Researcher: The target is ribosomal protein S18-alanine N-acetyltransferase from Vagococcus: MMYEKIDLEDTSHRLLSEKLLELSEQAYPHGSPWNVSQFEQEWSLPYSHLWLAYDQQQVIGFLNIHVLADEAEVMNIAVLPSYRGQKVAQTLFKYSLDFCQSVEVSRMFLEVRVTNWSAKHLYQKVGFNVIGTRKQYYAHPTEDGEIMEIKLNKVKT

The starting minibinder is: GRVHLEARADRDRLEIIVEYRGERERFVAEPGRVRRSDLGNLRIRAYSSRADAYIIVREAEEPGYYFHLEANGERLSADIDL

Backbone model:
């Protein structure tokens, strides 16, 4: 497995977006939540950061975060179903958290459906803790969301 | 749903007024900090520096909309369909 932070200023946004759309269509139970144009818009944002996971030359997973000031937020994470249980998502988080540490991010947030037990288990293994609830936050179906947070050490010399 | 957004970005602060589903909220982001606010199911994040301001407006799982203002008194008025 190889992991890479993508230089979004030096990458074709259309080709990248087509690749990640194809992956997301396979990874999410109801298909990709984003279309190719929405992915393209994401890569133009100055606070967007992206890691890819590879098996040889095949992209098998990705993690997309926003970094603003001293805070980060998970926007997307997906791993091909055939690569689940191989710590791909955990490793993507490791690289993203190392980057966040290097740019003095103090905390990372994410949101998850209250019934998404497998995702919550993964996030807890990474070190996230539940810090709140958003009532009726999700649709189709209507469901509460949980807010999870991981705190990072601010000082490393 | 439909969102109405008004903002003004000054060097010292970012002022935002949001209207969503008949509710209206005003809040301020100070330079150097992310301000997070909710209006029903709408998430709003705002960040101001001494040069730039960003406003991100979204509902769950949607990519959302982002706006950039220069922190020189620039104003924004926008209508968004989510």
């Amino acid at each position: 497995m190889m992991y890479e932070k993508i230089d979004l200023e030096d990458t074709s946004h259309r080709l990248l977006s087509e690749k990640l759309l194809e992956l997301s269509e396979q990874a999410y139970p109801h298909g990709s939540p984003w279309n190719v144009s929405q992915f393209e818009q994401e890569w133009s944002l100055p606070y967007s950061h992206l890691w890819l996971a590879y098996d040889q030359q095949q992209v098998i997973g990705f993690l997309n975060i926003h970094v603003l000031a001293d805070e980060a937020e998970v926007m997307n994470i997906a791993v091909l179903p055939s690569y689940r249980g191989q710590k791909v998502a955990q490793t993507l988080f490791k690289y993203s958290l190392d980057f966040c540490q290097s740019v003095e991010v103090s905390r990372m947030f994410l949101e998850v459906r209250v019934t998404n037990w497998s995702a919550k288990h993964l996030y807890q293994k990474v070190g996230f803790n539940v810090i709140g609830t958003r009532k009726q936050y999700y649709a189709h179906p209507t469901e509460d969301g949980e807010i999870m947070e991981i705190k990072l050490n601010k000082v490393k010399t | 749903g439909r969102v109405h957004l008004e903002a003004r970005a000054d060097r010292d602060r970012l002022e935002i007024i949001v209207e969503y589903r008949g509710e209206r909220e005003r809040f301020v982001a100070e330079p150097g900090r992310v301000r997070r606010s909710d209006l029903g199911n709408l998430r709003i994040r705002a960040y101001s520096s001494r040069a730039d301001a960003y406003i991100i407006v979204r509902e769950a799982e949607e990519p959302g909309y982002y706006f950039h203002l220069e922190a020189n008194g620039e104003r924004l008025s926008a209508d968004i369909d989510l």

Modeller: All structures and binding effects here are computed, not measured.

Researcher: Binder Val34 touches target Leu68, binder Tyr47 touches target Leu68 and Ala69, and binder Ala60 touches target Tyr137 and Tyr138. Is Val34Ala/Tyr47Arg/Ala60Met predicted to be beneficial, detrimental or neutral?

Modeller: Strongly detrimental. No reliable pose emerges. Replacing an aromatic ring with a charge beside nonpolar residues may contribute.

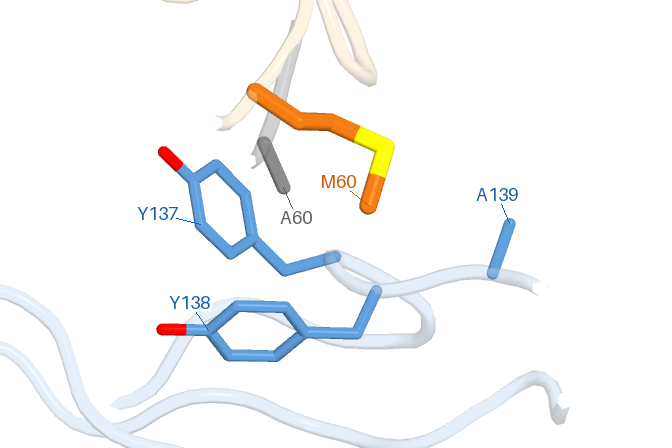
Ala60Met near target Tyr137 and Tyr138, with the old side chain gray, the new orange and target residues blue. In every panel, a dashed line is a polar contact in that particular model; the text counts only contacts that most of the models share.

Researcher: Binder Ala29 has no stable contact, unlike Val34 on target Leu68. True or false: Ala29Phe/Val34Ala weakens predicted binding.

Modeller: False; it barely shifts. Binder Phe29 stays uninvolved and Ala34 still reaches target Leu68, so a smaller side chain seems sufficient.

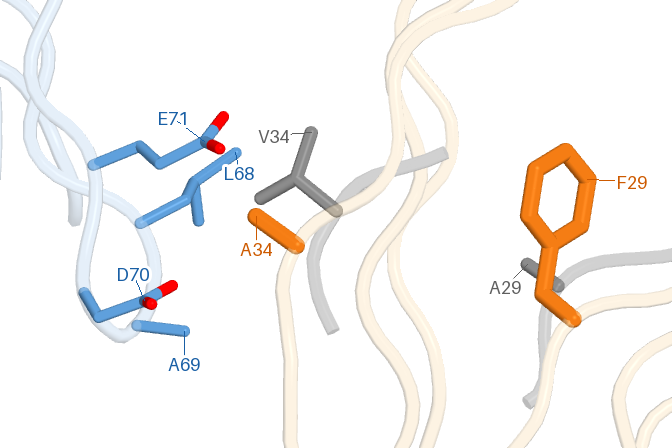
Val34Ala and Ala29Phe, with target Leu68 through Glu71.

Researcher: Binder Gly32 grazes target Ala69, while binder Arg36 salt-bridges target Glu71 and Glu73 and rests on Phe109. With Gly32Tyr/Arg36His, is predicted binding increased, decreased or unchanged?

Modeller: Greatly decreased, with no dependable pose. Histidine, shorter and mostly uncharged, probably cannot replace those bridges.

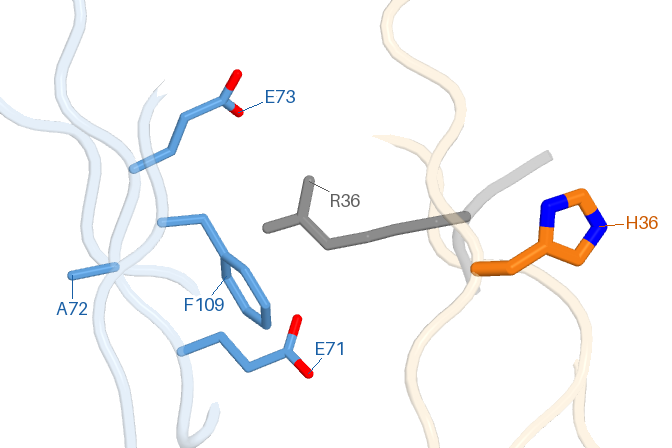
Arg36His near target Glu71, Glu73 and Phe109.

Researcher: Val34Ala/Leu69Tyr alters the loop contact with target Leu68 and a strand position lacking stable contacts. Which label fits the prediction?

Modeller: Neutral. Binder Ala34 touches target Glu71 and makes a backbone hydrogen bond to Asp70, perhaps offsetting the lost contact. Binder Tyr69 finds no steady partner.

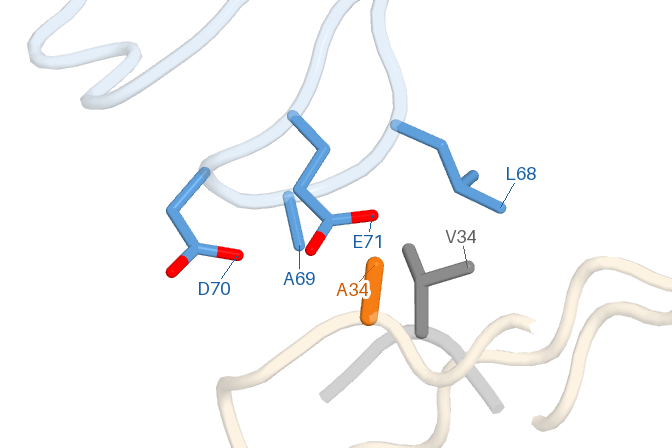
Val34Ala near target Leu68, Asp70 and Glu71.

Researcher: Arg36Leu/Ala60Met replaces the arginine bridging target Glu71 and Glu73 and the alanine against Tyr137 and Tyr138. True or false: modelled binding weakens.

Modeller: True, sharply, and the pose is uncertain. Leucine's inability to pair with glutamates is one plausible cause.

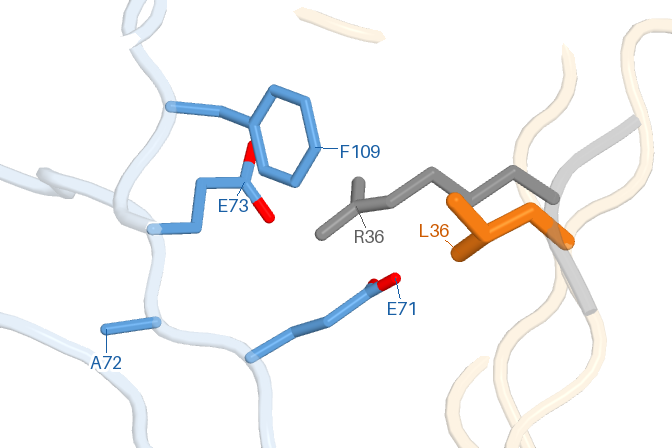
Arg36Leu near target Glu71, Glu73 and Phe109.

Researcher: Binder Arg43 bridges target Glu73 and Glu111 and lies against Tyr137 and the like-charged Arg134. Binder Gly32 skims target Ala69. How would you classify predicted binding after Gly32Met/Arg43Gln?

Modeller: Greatly decreased. Without a trustworthy pose, lost salt bridges cannot be separated from lost loop flexibility.

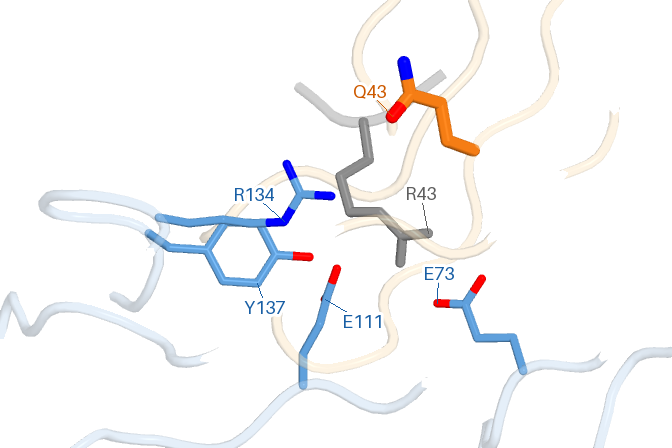
Arg43Gln laid onto the parent's pose, near target Glu73, Glu111 and Arg134.

Researcher: Arg36Tyr/Ala60Met again changes the partners of target Glu71, Glu73, Tyr137 and Tyr138. What is the predicted label?

Modeller: Detrimental. Binder Tyr36 hydrogen-bonds to target Glu71 and retains Phe109, while binder Met60 adds target Ala139 and a backbone hydrogen bond to Tyr137. These gains apparently cannot repay the missing salt bridges.

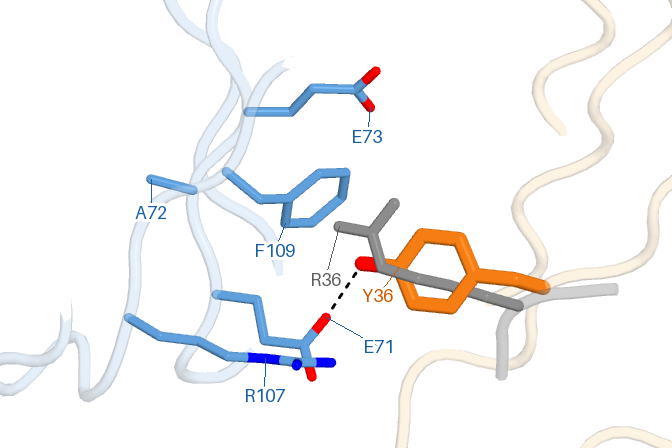
Arg36Tyr near target Glu71, Glu73 and Phe109.

Researcher: Binder Asp38 pairs with target Arg134, and binder Arg43 with target Glu73 and Glu111. True or false: Asp38Lys/Arg43Glu lowers predicted affinity.

Modeller: True. No clear pose forms, and both charge reversals would probably turn salt bridges into repulsions.

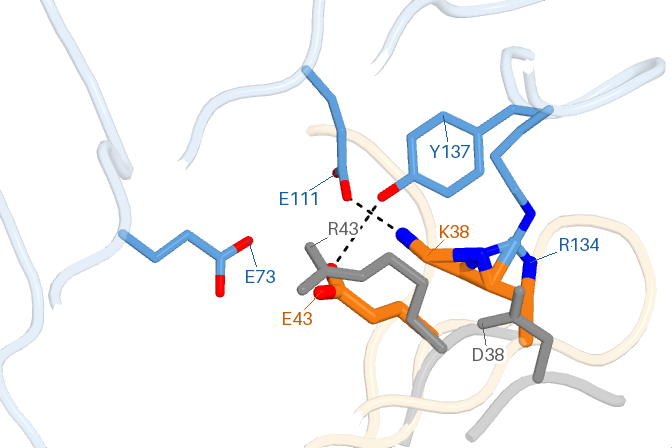
Arg43Glu and Asp38Lys near target Glu73, Glu111 and Arg134.

Researcher: Binder Arg45 bonds with target His66 and Glu73, binder Ile56 touches target Tyr47, and binder Glu59 brushes target Tyr137. Does Arg45Tyr/Ile56Ser/Glu59Trp leave computed binding increased, decreased or unchanged?

Modeller: Decreased, with no reliable placement. Giving up both a salt bridge and nonpolar packing may be responsible.

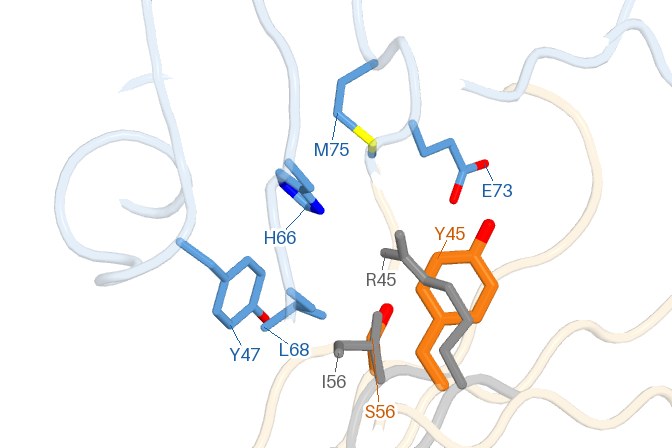
Arg45Tyr and Ile56Ser near target Tyr47, His66 and Glu73.

Researcher: Binder Leu39 has no lasting contact, and Tyr66 lies against target Leu45 and Tyr47. Is Leu39Ile/Tyr66Asn predicted to be beneficial, detrimental or neutral?

Modeller: Strongly beneficial, and this design becomes the parent. Binder Asn66 keeps target Leu45 and hydrogen-bonds to target Tyr47, while binder Ala60 gains a backbone hydrogen bond to target Tyr137. The compact amide may improve seating, though binder Ile39, still without a partner, could help indirectly.

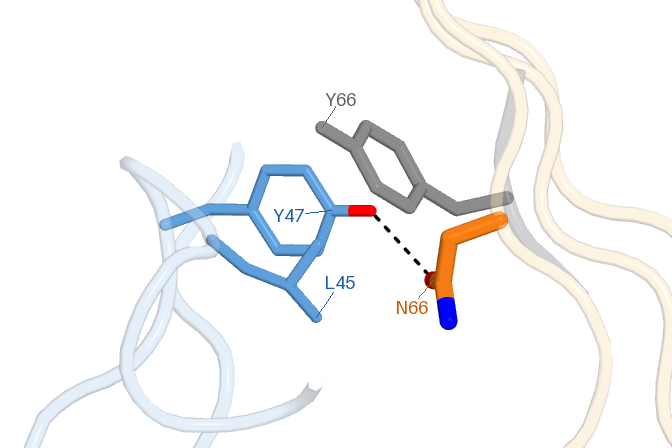
Tyr66Asn near target Leu45 and Tyr47.

Researcher: Binder Arg45 and Arg58 both bridge target Glu73, also contacting His66 and Met75 respectively. True or false: Arg45Met/Arg58Met weakens predicted binding.

Modeller: True, severely, with no convincing pose. Methionine is long but uncharged, so the target's acidic strand probably loses important partners.

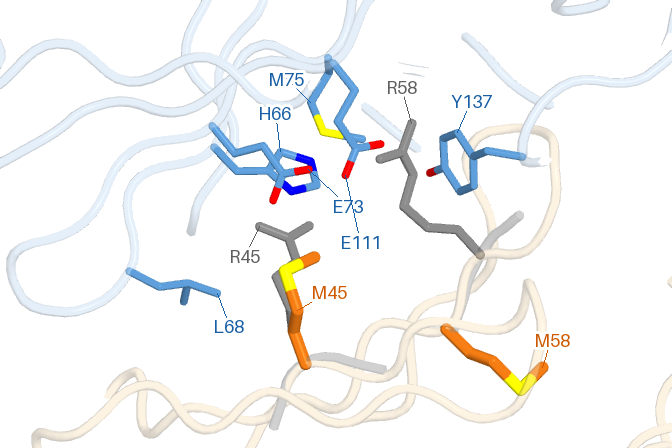
Arg45Met and Arg58Met laid onto the parent's pose, near target His66, Glu73 and Met75.

Researcher: Binder Arg43 bridges target Glu73 and Glu111 beside Arg134. Binder Pro63 touches target Trp34 and Gln38, and binder Gly64 lacks steady contacts. Classify predicted binding after Arg43Val/Pro63Ala/Gly64Pro.

Modeller: Increased, making this the parent. Binder Val43 rests against target Arg134 and Tyr137, while binder Arg58 picks up target Glu111 and Tyr137. Binder Ala63 keeps the old contacts, and Pro64 adds target Trp34 and Met75. Relieved repulsion and extra packing may both help; evidently position 43 can do without charge here.

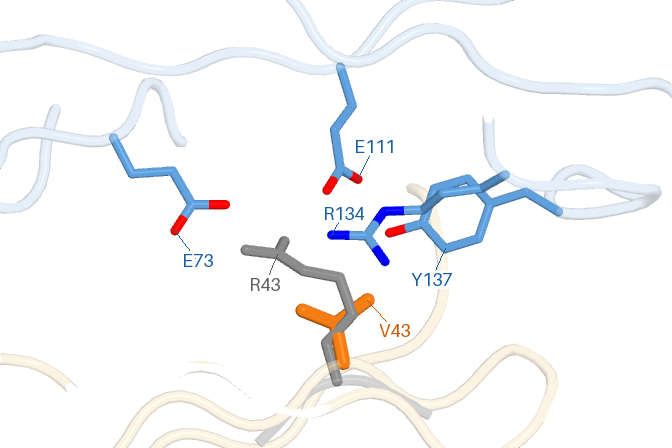
Arg43Val near target Glu111, Arg134 and Tyr137.

Researcher: Binder Val34 touches target Leu68, and binder Glu62 grazes target Pro33 and Trp34. Which label does the prediction give Val34Thr/Glu62Ile?

Modeller: Neutral, so the parent stays. Binder Thr34 adds a hydrogen bond to target Glu71, perhaps merely replacing one with water. Binder Ile62 hardly reaches target Trp34.

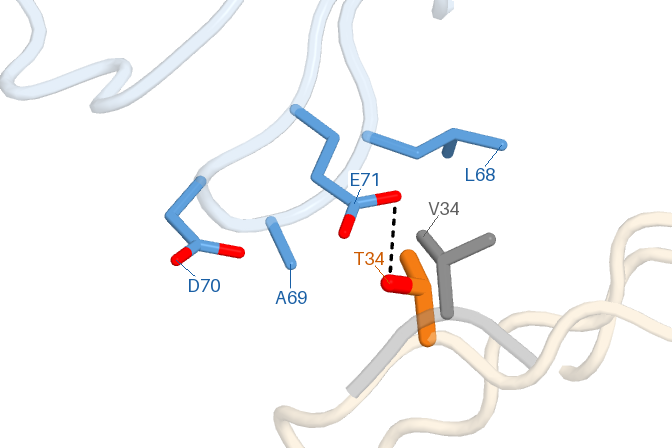
Val34Thr near target Leu68 and Glu71.

Researcher: Val34Ala/Ala63Pro changes the loop residues against target Leu68, Trp34 and Gln38. True or false: expected binding weakens.

Modeller: True. Those contacts persist and offer no explanation, though binder Val43 loses target Tyr137. Since Val34Ala is tolerated in earlier designs, consecutive prolines at 63 and 64 may be straining the loop.

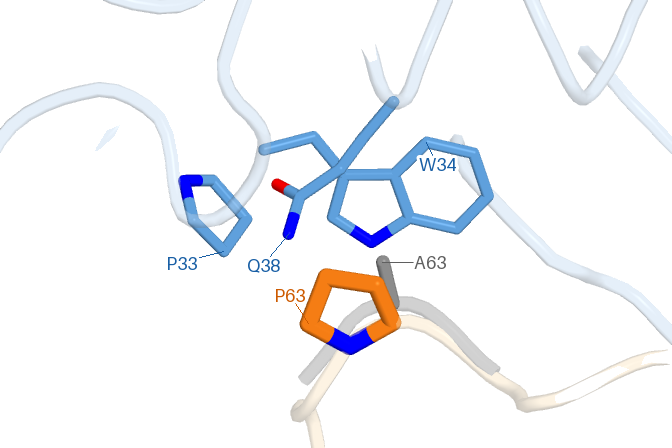
Ala63Pro near target Pro33, Trp34 and Gln38.

Researcher: Binder Arg58 bridges target Glu73 and Glu111 and hydrogen-bonds to Tyr137, while binder Ala63 touches target Trp34 and Gln38. With Arg58Lys/Ala63Leu, is modelled binding increased, decreased or unchanged?

Modeller: Decreased. Lysine keeps both bridges but loses the hydrogen bond. Leucine keeps alanine's contacts, yet binder Pro64 leaves target Trp34. Arginine's branched tip and a small residue at 63 may both matter.

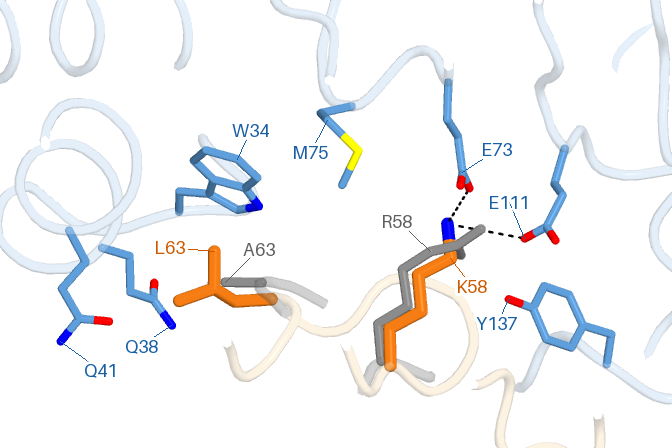
Arg58Lys and Ala63Leu with target Trp34, Glu73, Glu111 and Tyr137.

Researcher: Binder Glu61 salt-bridges target Arg113, touches Tyr138 and bonds through its backbone to Trp34. Binder Asn66 contacts target Leu45 and Tyr47. What is the predicted label for Glu61His/Asn66Trp?

Modeller: Strongly detrimental. Binder His61 touches target Pro33 and Tyr138, and binder Trp66 retains only target Leu45. Ring packing seems a poor substitute for the salt bridge and hydrogen bonds.

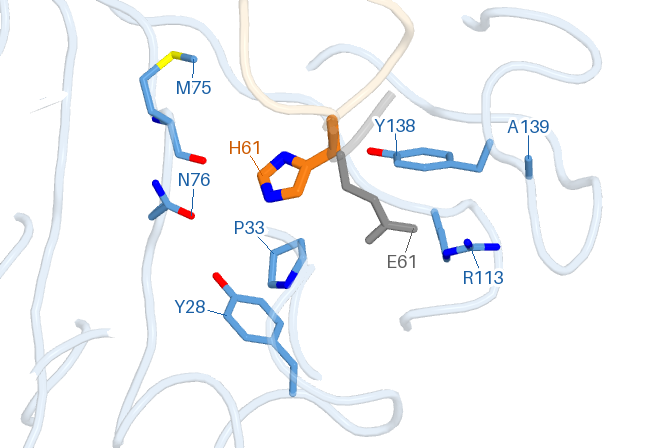
Glu61His near target Pro33, Arg113 and Tyr138.

Researcher: Binder Ile56 meets target Tyr47, binder Ala60 meets target Tyr137 and Tyr138, and binder Glu61 pairs with target Arg113. True or false: Ile56Thr/Ala60Gln/Glu61Phe weakens predicted binding.

Modeller: True, greatly. Threonine keeps its contact, but glutamine loses target Tyr138 and phenylalanine holds only that ring. The broken bridge to target Arg113 is again a suspect, though not isolated.

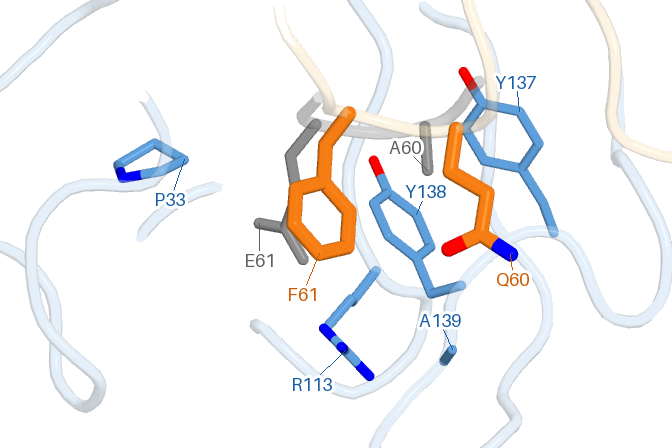
Glu61Phe and Ala60Gln near target Arg113, Tyr137 and Tyr138.

Researcher: Binder Asp38 bridges target Arg134, while binder Ala60 touches target Tyr137 and Tyr138, hydrogen-bonding to the former. Classify predicted binding after Asp38Leu/Ala60Pro.

Modeller: Increased, and both mutations are kept. Binder Leu38 lies along target Arg134, and binder Pro60 holds both tyrosines without the hydrogen bond. Nonpolar packing and a stiffer loop may outweigh the lost polar contacts.

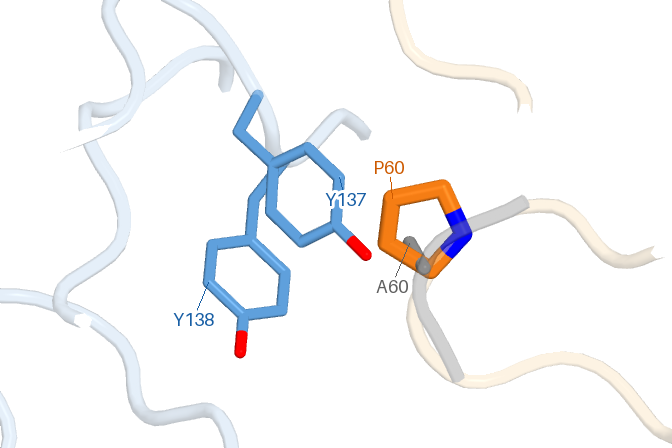
Ala60Pro near target Tyr137 and Tyr138.

Researcher: Which design is best overall?

Modeller: The one carrying Asp38Leu/Leu39Ile/Arg43Val/Ala60Pro/Pro63Ala/Gly64Pro/Tyr66Asn, predicted to bind far better than the start, with a confidently modelled interface: GRVHLEARADRDRLEIIVEYRGERERFVAEPGRVRRSLIGNLVIRAYSSRADAYIIVREPEEAPYNFHLEANGERLSADIDL

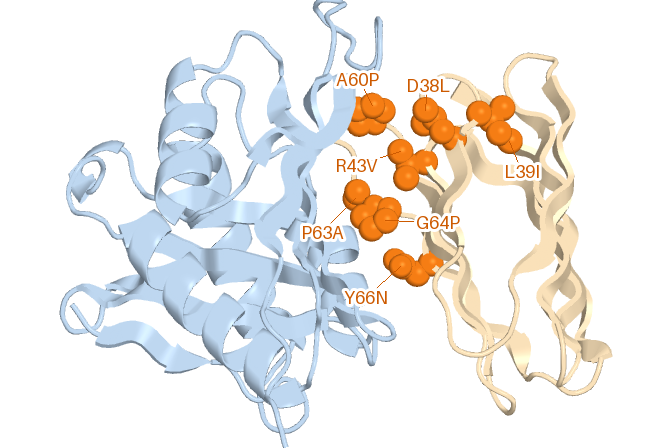
The final complex, with the target pale blue, the binder pale orange and side chains changed from the start as orange spheres.

Researcher: What does this target want from a binder?

Modeller: The predictions favor arginines at binder positions 36, 45 and 58, facing the acidic patch around target Glu73, and glutamate at 61 for target Arg113. Nonpolar residues at 38 and 43 suit the surface around target Arg134 and Tyr137. In the binder's loop, compact Pro60, Ala63 and Pro64 fit the target's aromatic rings. Binder Tyr54, Ile56 and the hydrogen-bonding Asn66 surround target Tyr47, while binder Tyr47 covers target Leu68 and Ala69. Binder position 34 appears to tolerate several small residues.

The predictions disfavor removing those arginines or that glutamate, enlarging binder Gly32, placing long side chains at 60, and putting large rings at 66. Because every design combines mutations, these individual preferences remain inferences.